The target was a bacterial PDZ domain-containing protein, possibly a single domain of a longer chain. Its site spanned an N-terminal loop, a helix, and strands with an adjoining loop.

Target sequence: MGQPRRFTVSLGVIPDYGYSGTGMRIDGVSPGKLAEKLGLQAGDIILQLGEFKFVDVMSYMQALGKFNPGAKAKLRIKRGTEEKEYDIQF

The starting design was a 67-residue helical minibinder: SLNLSPRQLGYLQFFVETFILQAERKIKKYKRLARNGPGSDRKRYKRMVKIYKKLRKIMRKLRKLVN

Co-folded model of the target and the binder:
Amino acid sequence: MGQPRRFTVSLGVIPDYGYSGTGMRIDGVSPGKLAEKLGLQAGDIILQLGEFKFVDVMSYMQALGKFNPGAKAKLRIKRGTEEKEYDIQF
Amino acid sequence: SLNLSPRQLGYLQFFVETFILQAERKIKKYKRLARNGPGSDRKRYKRMVKIYKKLRKIMRKLRKLVN
């Protein structure tokens, strides 16, 4: 068994590792997790979580490491030409 | 096990786990396209299935080593 995991919160998204644009495009959501409950879907691009801007999957992981369970944040995404905001709690 | 910091191990575990999930979705997608999509692209779709299956196999082995 490996060492304990470092992330204490999760959205439950599957990154699109082939995406090279700004932000982090998702390929889908994990069942029963926060992203699914919020209505996120494949093709959505995560732009920002709280004060953290995302330029790639690594930036996303760094941002997740800054939150604890129960923390509240705004989540911004792009879907097509629209930006959407959500008030979330981990 | 690798000689990694806890932070490095966390990044690797995240990547391996989520890559496997994406690979599974890609395999399902390309299998569907190979059966029901444009005939001119069927060989390419079958090749993509083969590639993602190989990558998934490698990542599953890595997951056992880092978890």
């Amino acid at each position: 068994m490996g060492q304990p995991r470092r992330f204490t919160v999760s959205l439950g998204v599957i990154p699109d590792y082939g995406y090279s644009g700004t932000g982090m495009r998702i390929d889908g959501v994990s069942p029963g997790k926060l992203a699914e409950k919020l209505g996120l879907q494949a093709g959505d691009i995560i732009l920002q979580l709280g004060e953290f801007k995302f330029v790639d999957v690594m930036s996303y992981m760094q941002a997740l490491g800054k939150f604890n369970p129960g923390a509240k944040a705004k989540l911004r995404i792009k879907r097509g030409t629209e930006e959407k905001e959500y008030d979330i709690q981990f | 096990s690798l000689n990694l910091s806890p932070r490095q191990l966390g990044y690797l575990q995240f990547f391996v786990e989520t890559f496997i999930l994406q690979a599974e979705r890609k395999i399902k997608k390309y299998k569907r396209l190979a059966r029901n999509g444009p005939g001119s692209d069927r060989k390419r779709y079958k090749r993509m299935v083969k590639i993602y299956k190989k990558l998934r196999k490698i990542m599953r082995k890595l997951r056992k080593l880092v978890n």

The target offered basic R5 and R6, nonpolar or aromatic surface from F7, I14, P15, Y17 and M61, and acidic D16 and D27. Nothing here was measured; every structure and binding effect was a computational prediction. The starting binder, which could not be placed reliably on the target, served as the initial reference, the best design so far from which each mutant was made.

With S5E, R25K and N67S, predicted engagement of the target waned. These substitutions changed the binder's terminal loops and exchanged one basic residue for another in helix 1. Neither design had a trustworthy binding mode, so contacts could not explain the loss, and the reference stayed.

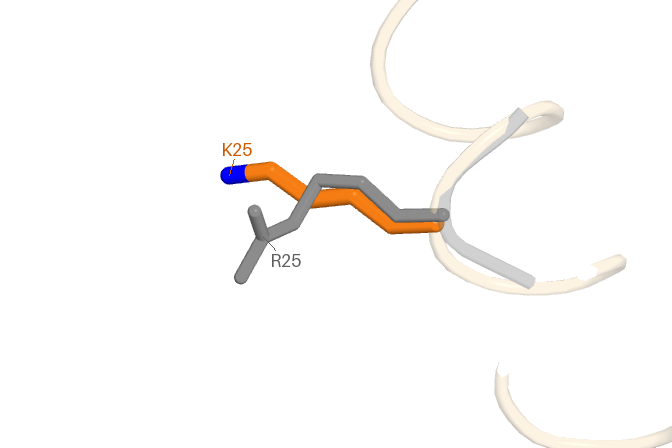
R25K with the old binder laid onto the new pose, old side chain gray and new orange, with no target residue (blue in close-ups) near enough to draw. The close-ups each come from a single predicted structure, whose polar contacts are dashed; the discussion ignores those that don't recur across predictions.

With Y11N and F15R, the prediction was that the binder might well bind less avidly. Helix 1 lost aromatic rings in exchange for polar side chains, which perhaps left less surface to bury. With the placement still uncertain, that remained a guess. Neither substitution was kept.

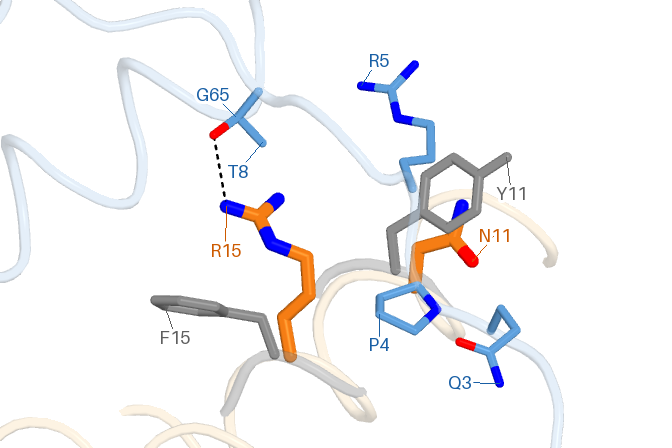
Y11N and F15R near target Q3, P4, R5, T8 and G65, with the old binder laid onto the new pose.

Computed binding strength for the Q13R and Q22W mutant seemed far higher than for the reference. Helix 1 now had a defined seat. Binder R13 rested against target P4, while binder W22 lay across target D16, Y17, G18 and D27 and hydrogen-bonded to D16. An indole combines a broad face with an NH donor, plausibly suiting this aromatic and acidic patch, although the substitutions were not tested separately. This mutant became the reference.

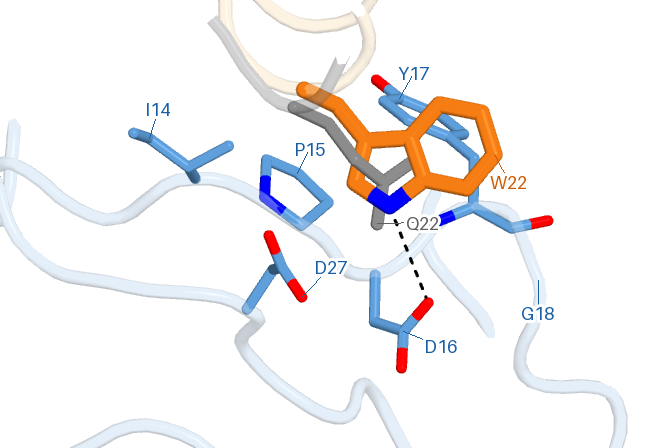
Q22W among target I14, P15, D16, Y17, G18 and D27.

P6T with Y11R was predicted to weaken binding severely, and the pair was dropped. In the reference, binder P6 touched target R5 at the start of helix 1, and binder Y11 nestled against target F7, M58, M61 and Q62. The mutant had no dependable placement. Arginine may have fitted that largely nonpolar surface poorly, though losing the proline could also have contributed.

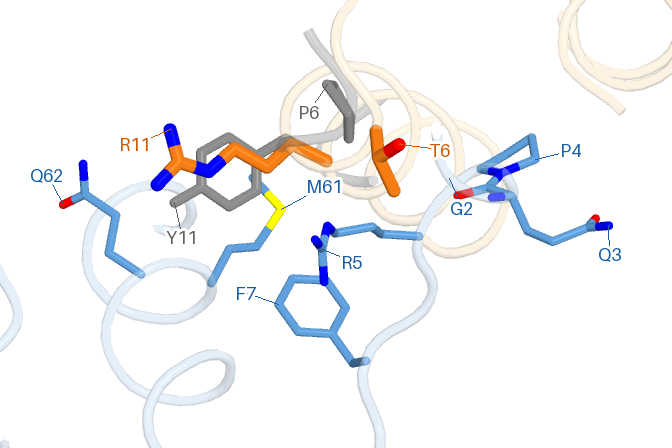
Y11R and P6T near target R5, F7, M61 and Q62, with the mutant laid onto the earlier pose.

Versus the reference, the F14R and F15L mutant was probably much the weaker binder, as modelled. Binder F14 had sat against target F7, Y60 and M61, and binder F15 against target Y17. With one ring replaced by a charge and the other by a smaller aliphatic group, the binding mode became uncertain. Lost aromatic packing was a reasonable reading, and the reference stood.

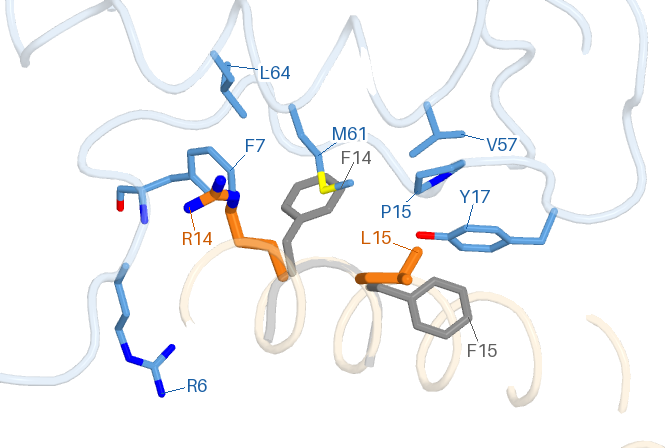
F14R and F15L near target F7, Y17 and M61, with the mutant laid onto the earlier pose.

Q8E with W22Y appeared to have little effect on predicted binding, so the reference was retained. Binder position 8 made no lasting contact in either form. Binder Y22 still covered target D16, Y17 and D27, with a hydrogen bond to the backbone of target G18 replacing the one to D16. Another aromatic side chain with a polar group could apparently do similar work.

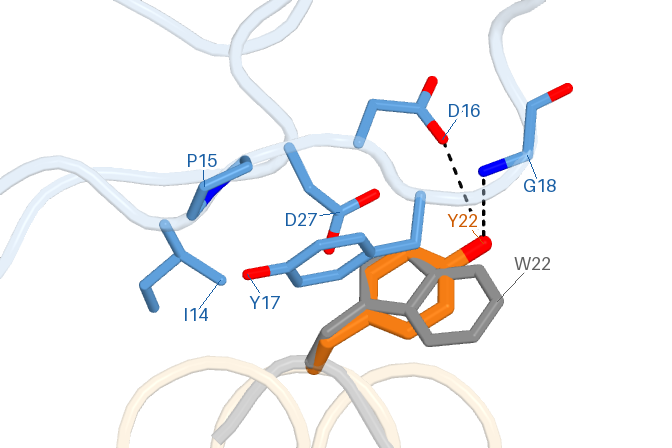
W22Y beside target D16, Y17, G18 and D27.

For the T18F, W22R and R25Q mutant, modelled engagement waned sharply. Binder T18 had fitted against target P15 and Y17, hydrogen-bonding to the latter. Binder R25 had leaned on target I14 and held target D27 through a salt bridge and a hydrogen bond to its backbone. Changing these along with W22 altered size and charge on successive helical turns, and no reliable placement survived. The blame could not be apportioned, and none was kept.

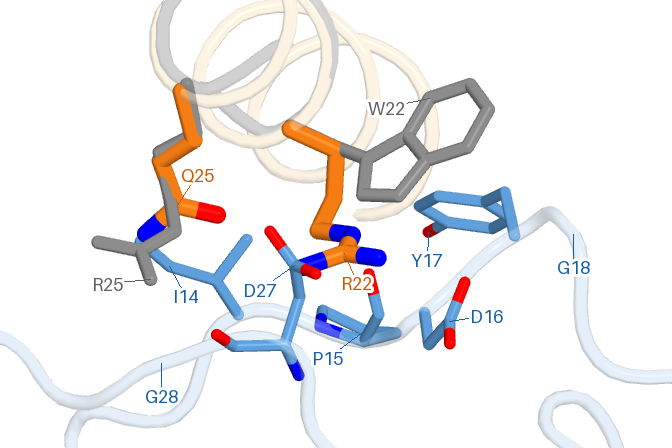
W22R and R25Q near target I14, D16, Y17 and D27, with the mutant laid onto the earlier pose.

With N3G, P6H and D41K, the calculations suggested that the binder might well bind more avidly, and this became the reference. Binder H6 lay against target R5 as proline had, while binder positions 3, in a loop, and 41, in helix 2, had no persistent target contact before or after. The contacts therefore did not explain the gain.

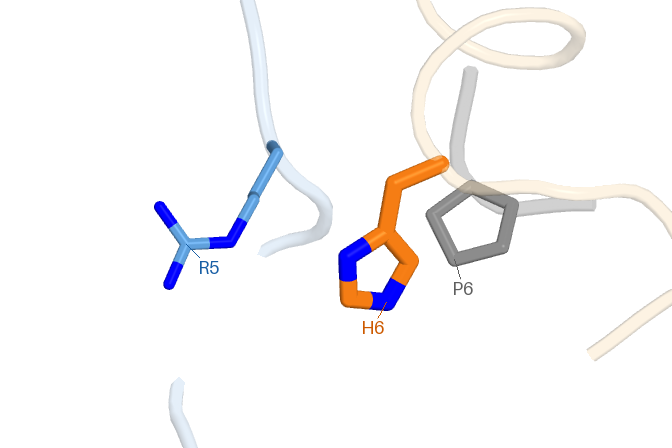
P6H beside target R5.

Predicted binding strength for the R13Q and F15Y mutant seemed lower than for the reference, which stayed. Binder Q13 still touched target P4 and removed a positive charge from beside target R6. Binder Y15 kept target Y17 and also reached V57, M58 and M61. Both changes looked harmless or helpful, so the loss had no evident cause in the contacts, although placing a hydroxyl among nonpolar groups may have carried a desolvation cost.

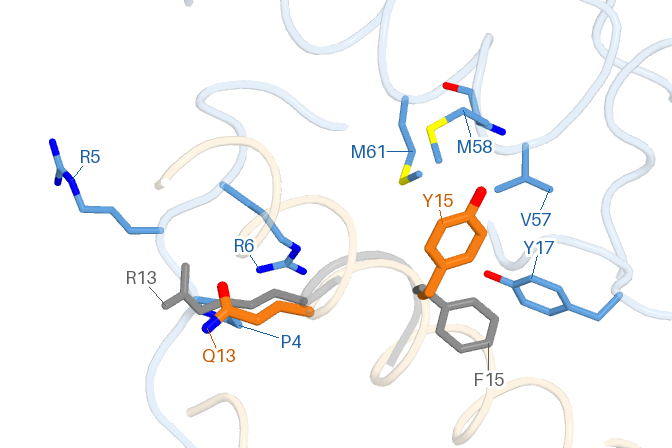
F15Y and R13Q with target P4, R6, Y17, V57, M58 and M61.

R13D with E17R had essentially no effect on computed binding and was not adopted. In the reference, binder E17 formed a salt bridge with target R6, while binder R13 put a like charge nearby. In the mutant, binder D13 made the bridge and binder R17 supplied the like charge. The roles had swapped across one helical turn, presumably leaving the electrostatic balance similar.

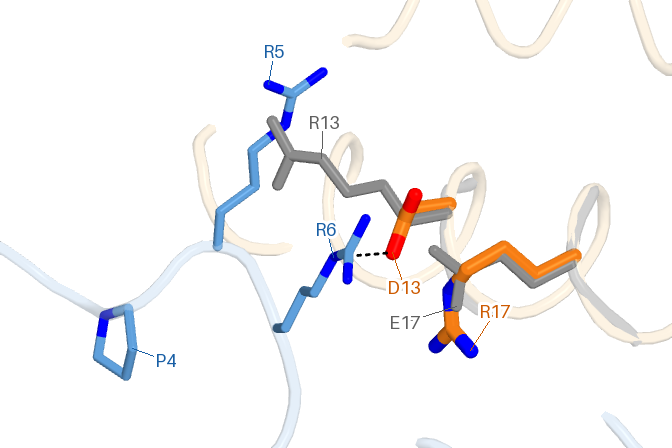
R13D and E17R beside target P4, R5 and R6.

Against the reference, the F15E and R25N mutant was predicted to be by far the weaker binder, and it was set aside. A carboxylate replaced the ring that had met target Y17, and a short, neutral asparagine replaced the arginine that had reached target I14 and D27. Either change could have accounted for the loss of a well-defined complex.

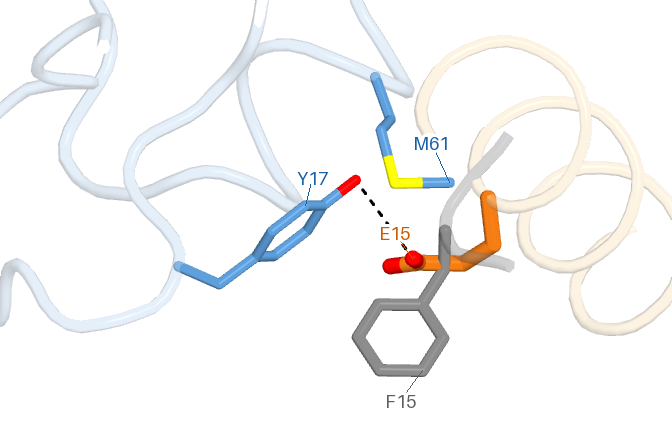
F15E with target Y17 and M61.

F15K with L21A appeared to impair modelled binding greatly, leaving the reference in place. Binder L21 had contacted target I14, which alanine would struggle to reach, and lysine put a flexible, charged chain where binder F15 had met target Y17. The binder could no longer be positioned with confidence, perhaps because nonpolar packing had been thinned at both places.

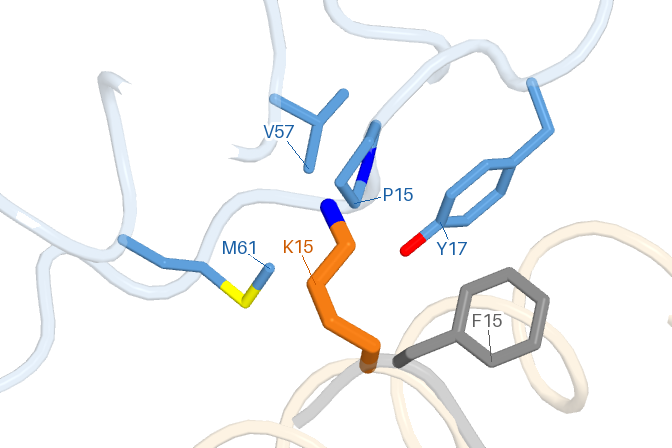
F15K near target P15, Y17, V57 and M61, with the mutant laid onto the earlier pose.

Computed engagement by the R13Q and W22S mutant fell steeply, and it was discarded. Binder Q13 stayed against target P4. Binder S22 hydrogen-bonded to target D27 and the backbone of target P15, but the indole's broad coverage was gone. Binder K26 gained a salt bridge to target D16 while binder R25 lost its bridge to target D27. Since R13Q had also appeared in a milder loss, the likelier reading was that new polar contacts could not replace the ring.

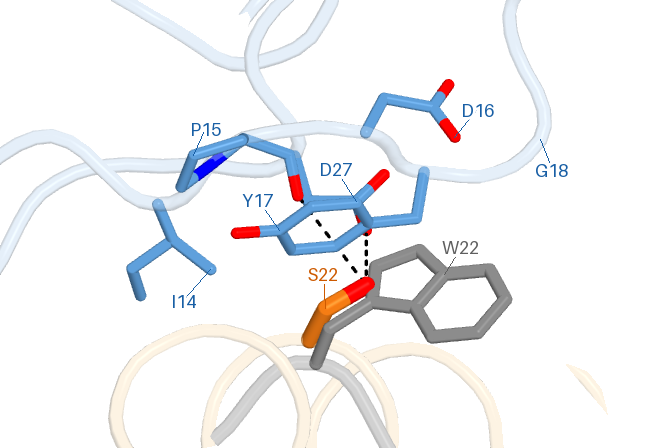
W22S among target P15, D16, Y17, G18 and D27.

With F15N and R25E, the binder was expected to bind far less avidly, and the reference held. Glutamate put a negative charge where binder R25 had paired with target D27, inviting repulsion, while asparagine removed an aromatic partner of target Y17. No credible binding mode remained from which to separate those effects.

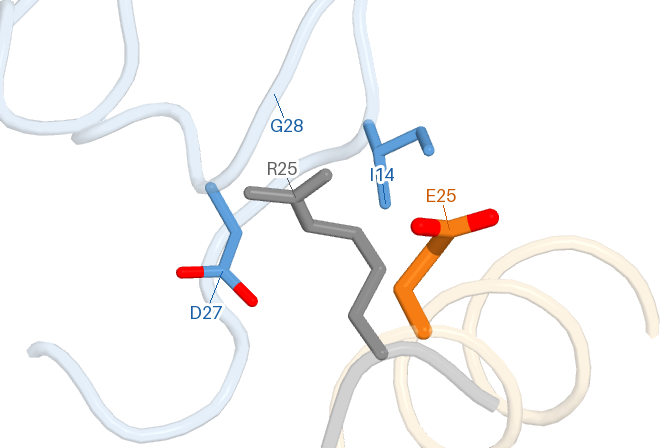
R25E with target I14, D27 and G28.

Modelled binding strength for the Y11I, R13E and F14E mutant seemed about level with the reference, which was kept. Binder I11 retained only target M61, binder E13 grazed target R5, and binder E14 lay against target M61 and L64. Elsewhere, binder H6, R7 and W22 gained contacts with target F7, G65 and I14, respectively, while binder T18 lost its packing against target Y17. That redistribution may have compensated for the missing rings, which were evidently dispensable in this combination.

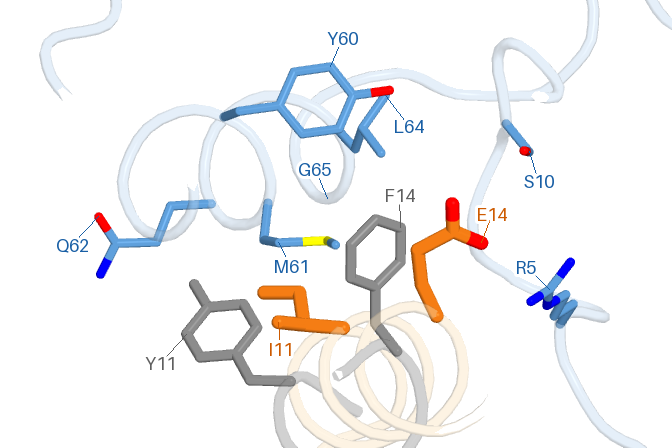
F14E and Y11I near target Y60, M61, Q62, L64 and G65.

G10V with Y52F improved predicted binding, and the mutant became the reference. Binder G10 had only brushed target R5 and F7, whereas V10 settled against R5, R6 and F7. Binder H6 also gained contact with target Q3 and a hydrogen bond to the backbone of target P4. Valine plausibly filled a gap beside the target loop. Binder position 52, in helix 2, made no stable target contact either way, though an indirect contribution could not be excluded.

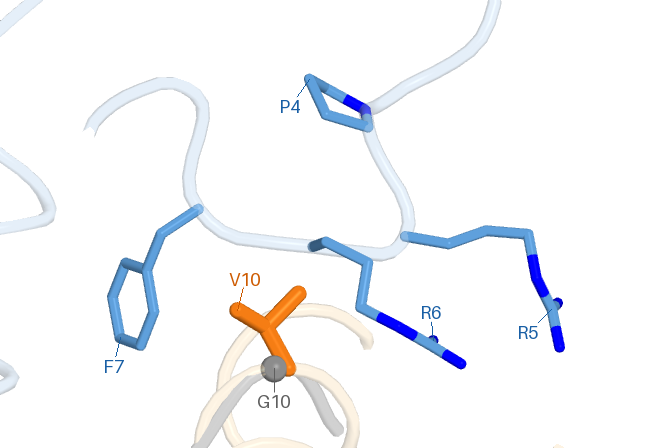
G10V beside target P4, R5, R6 and F7.

That mutant was the best overall, with a confidently modelled interface and far better predicted binding than the start. It carried N3G, P6H, G10V, Q13R, Q22W, D41K and Y52F.

Final sequence: SLGLSHRQLVYLRFFVETFILWAERKIKKYKRLARNGPGSKRKRYKRMVKIFKKLRKIMRKLRKLVN

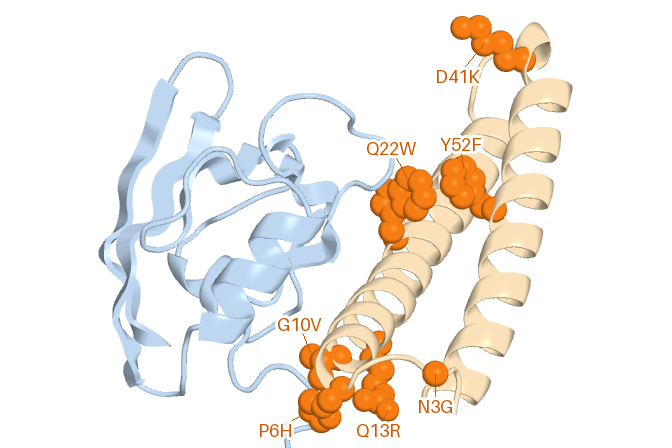
The final complex, with the target pale blue, the binder pale orange and side chains that differ from the start as orange spheres.

Taken together, the predictions favored one helix running from the target's basic loop to its acidic patch. At the acidic end, they favored a hydrogen-bonding aromatic at binder position 22, tryptophan or tyrosine, and arginine at 25 reaching target D27, which binder K26 also paired with in the final complex. In the middle, binder F15, T18 and F19 gathered around target Y17, and binder L21 covered target I14. Every mutant that replaced binder F15 or R25 fared worse, although neither was ever changed alone.

Toward the basic loop, the favored designs carried histidine at binder position 6 and a compact nonpolar valine at 10, while position 13 accepted either charge in the combinations tried. Binder Y11 and F14 covered target F7 and M61 but were replaceable in one setting. The predictions argued against combinations that put arginine at binder position 11 or 14, shortened L21, removed the ring at 15 or 22, or took away the arginine facing target D27.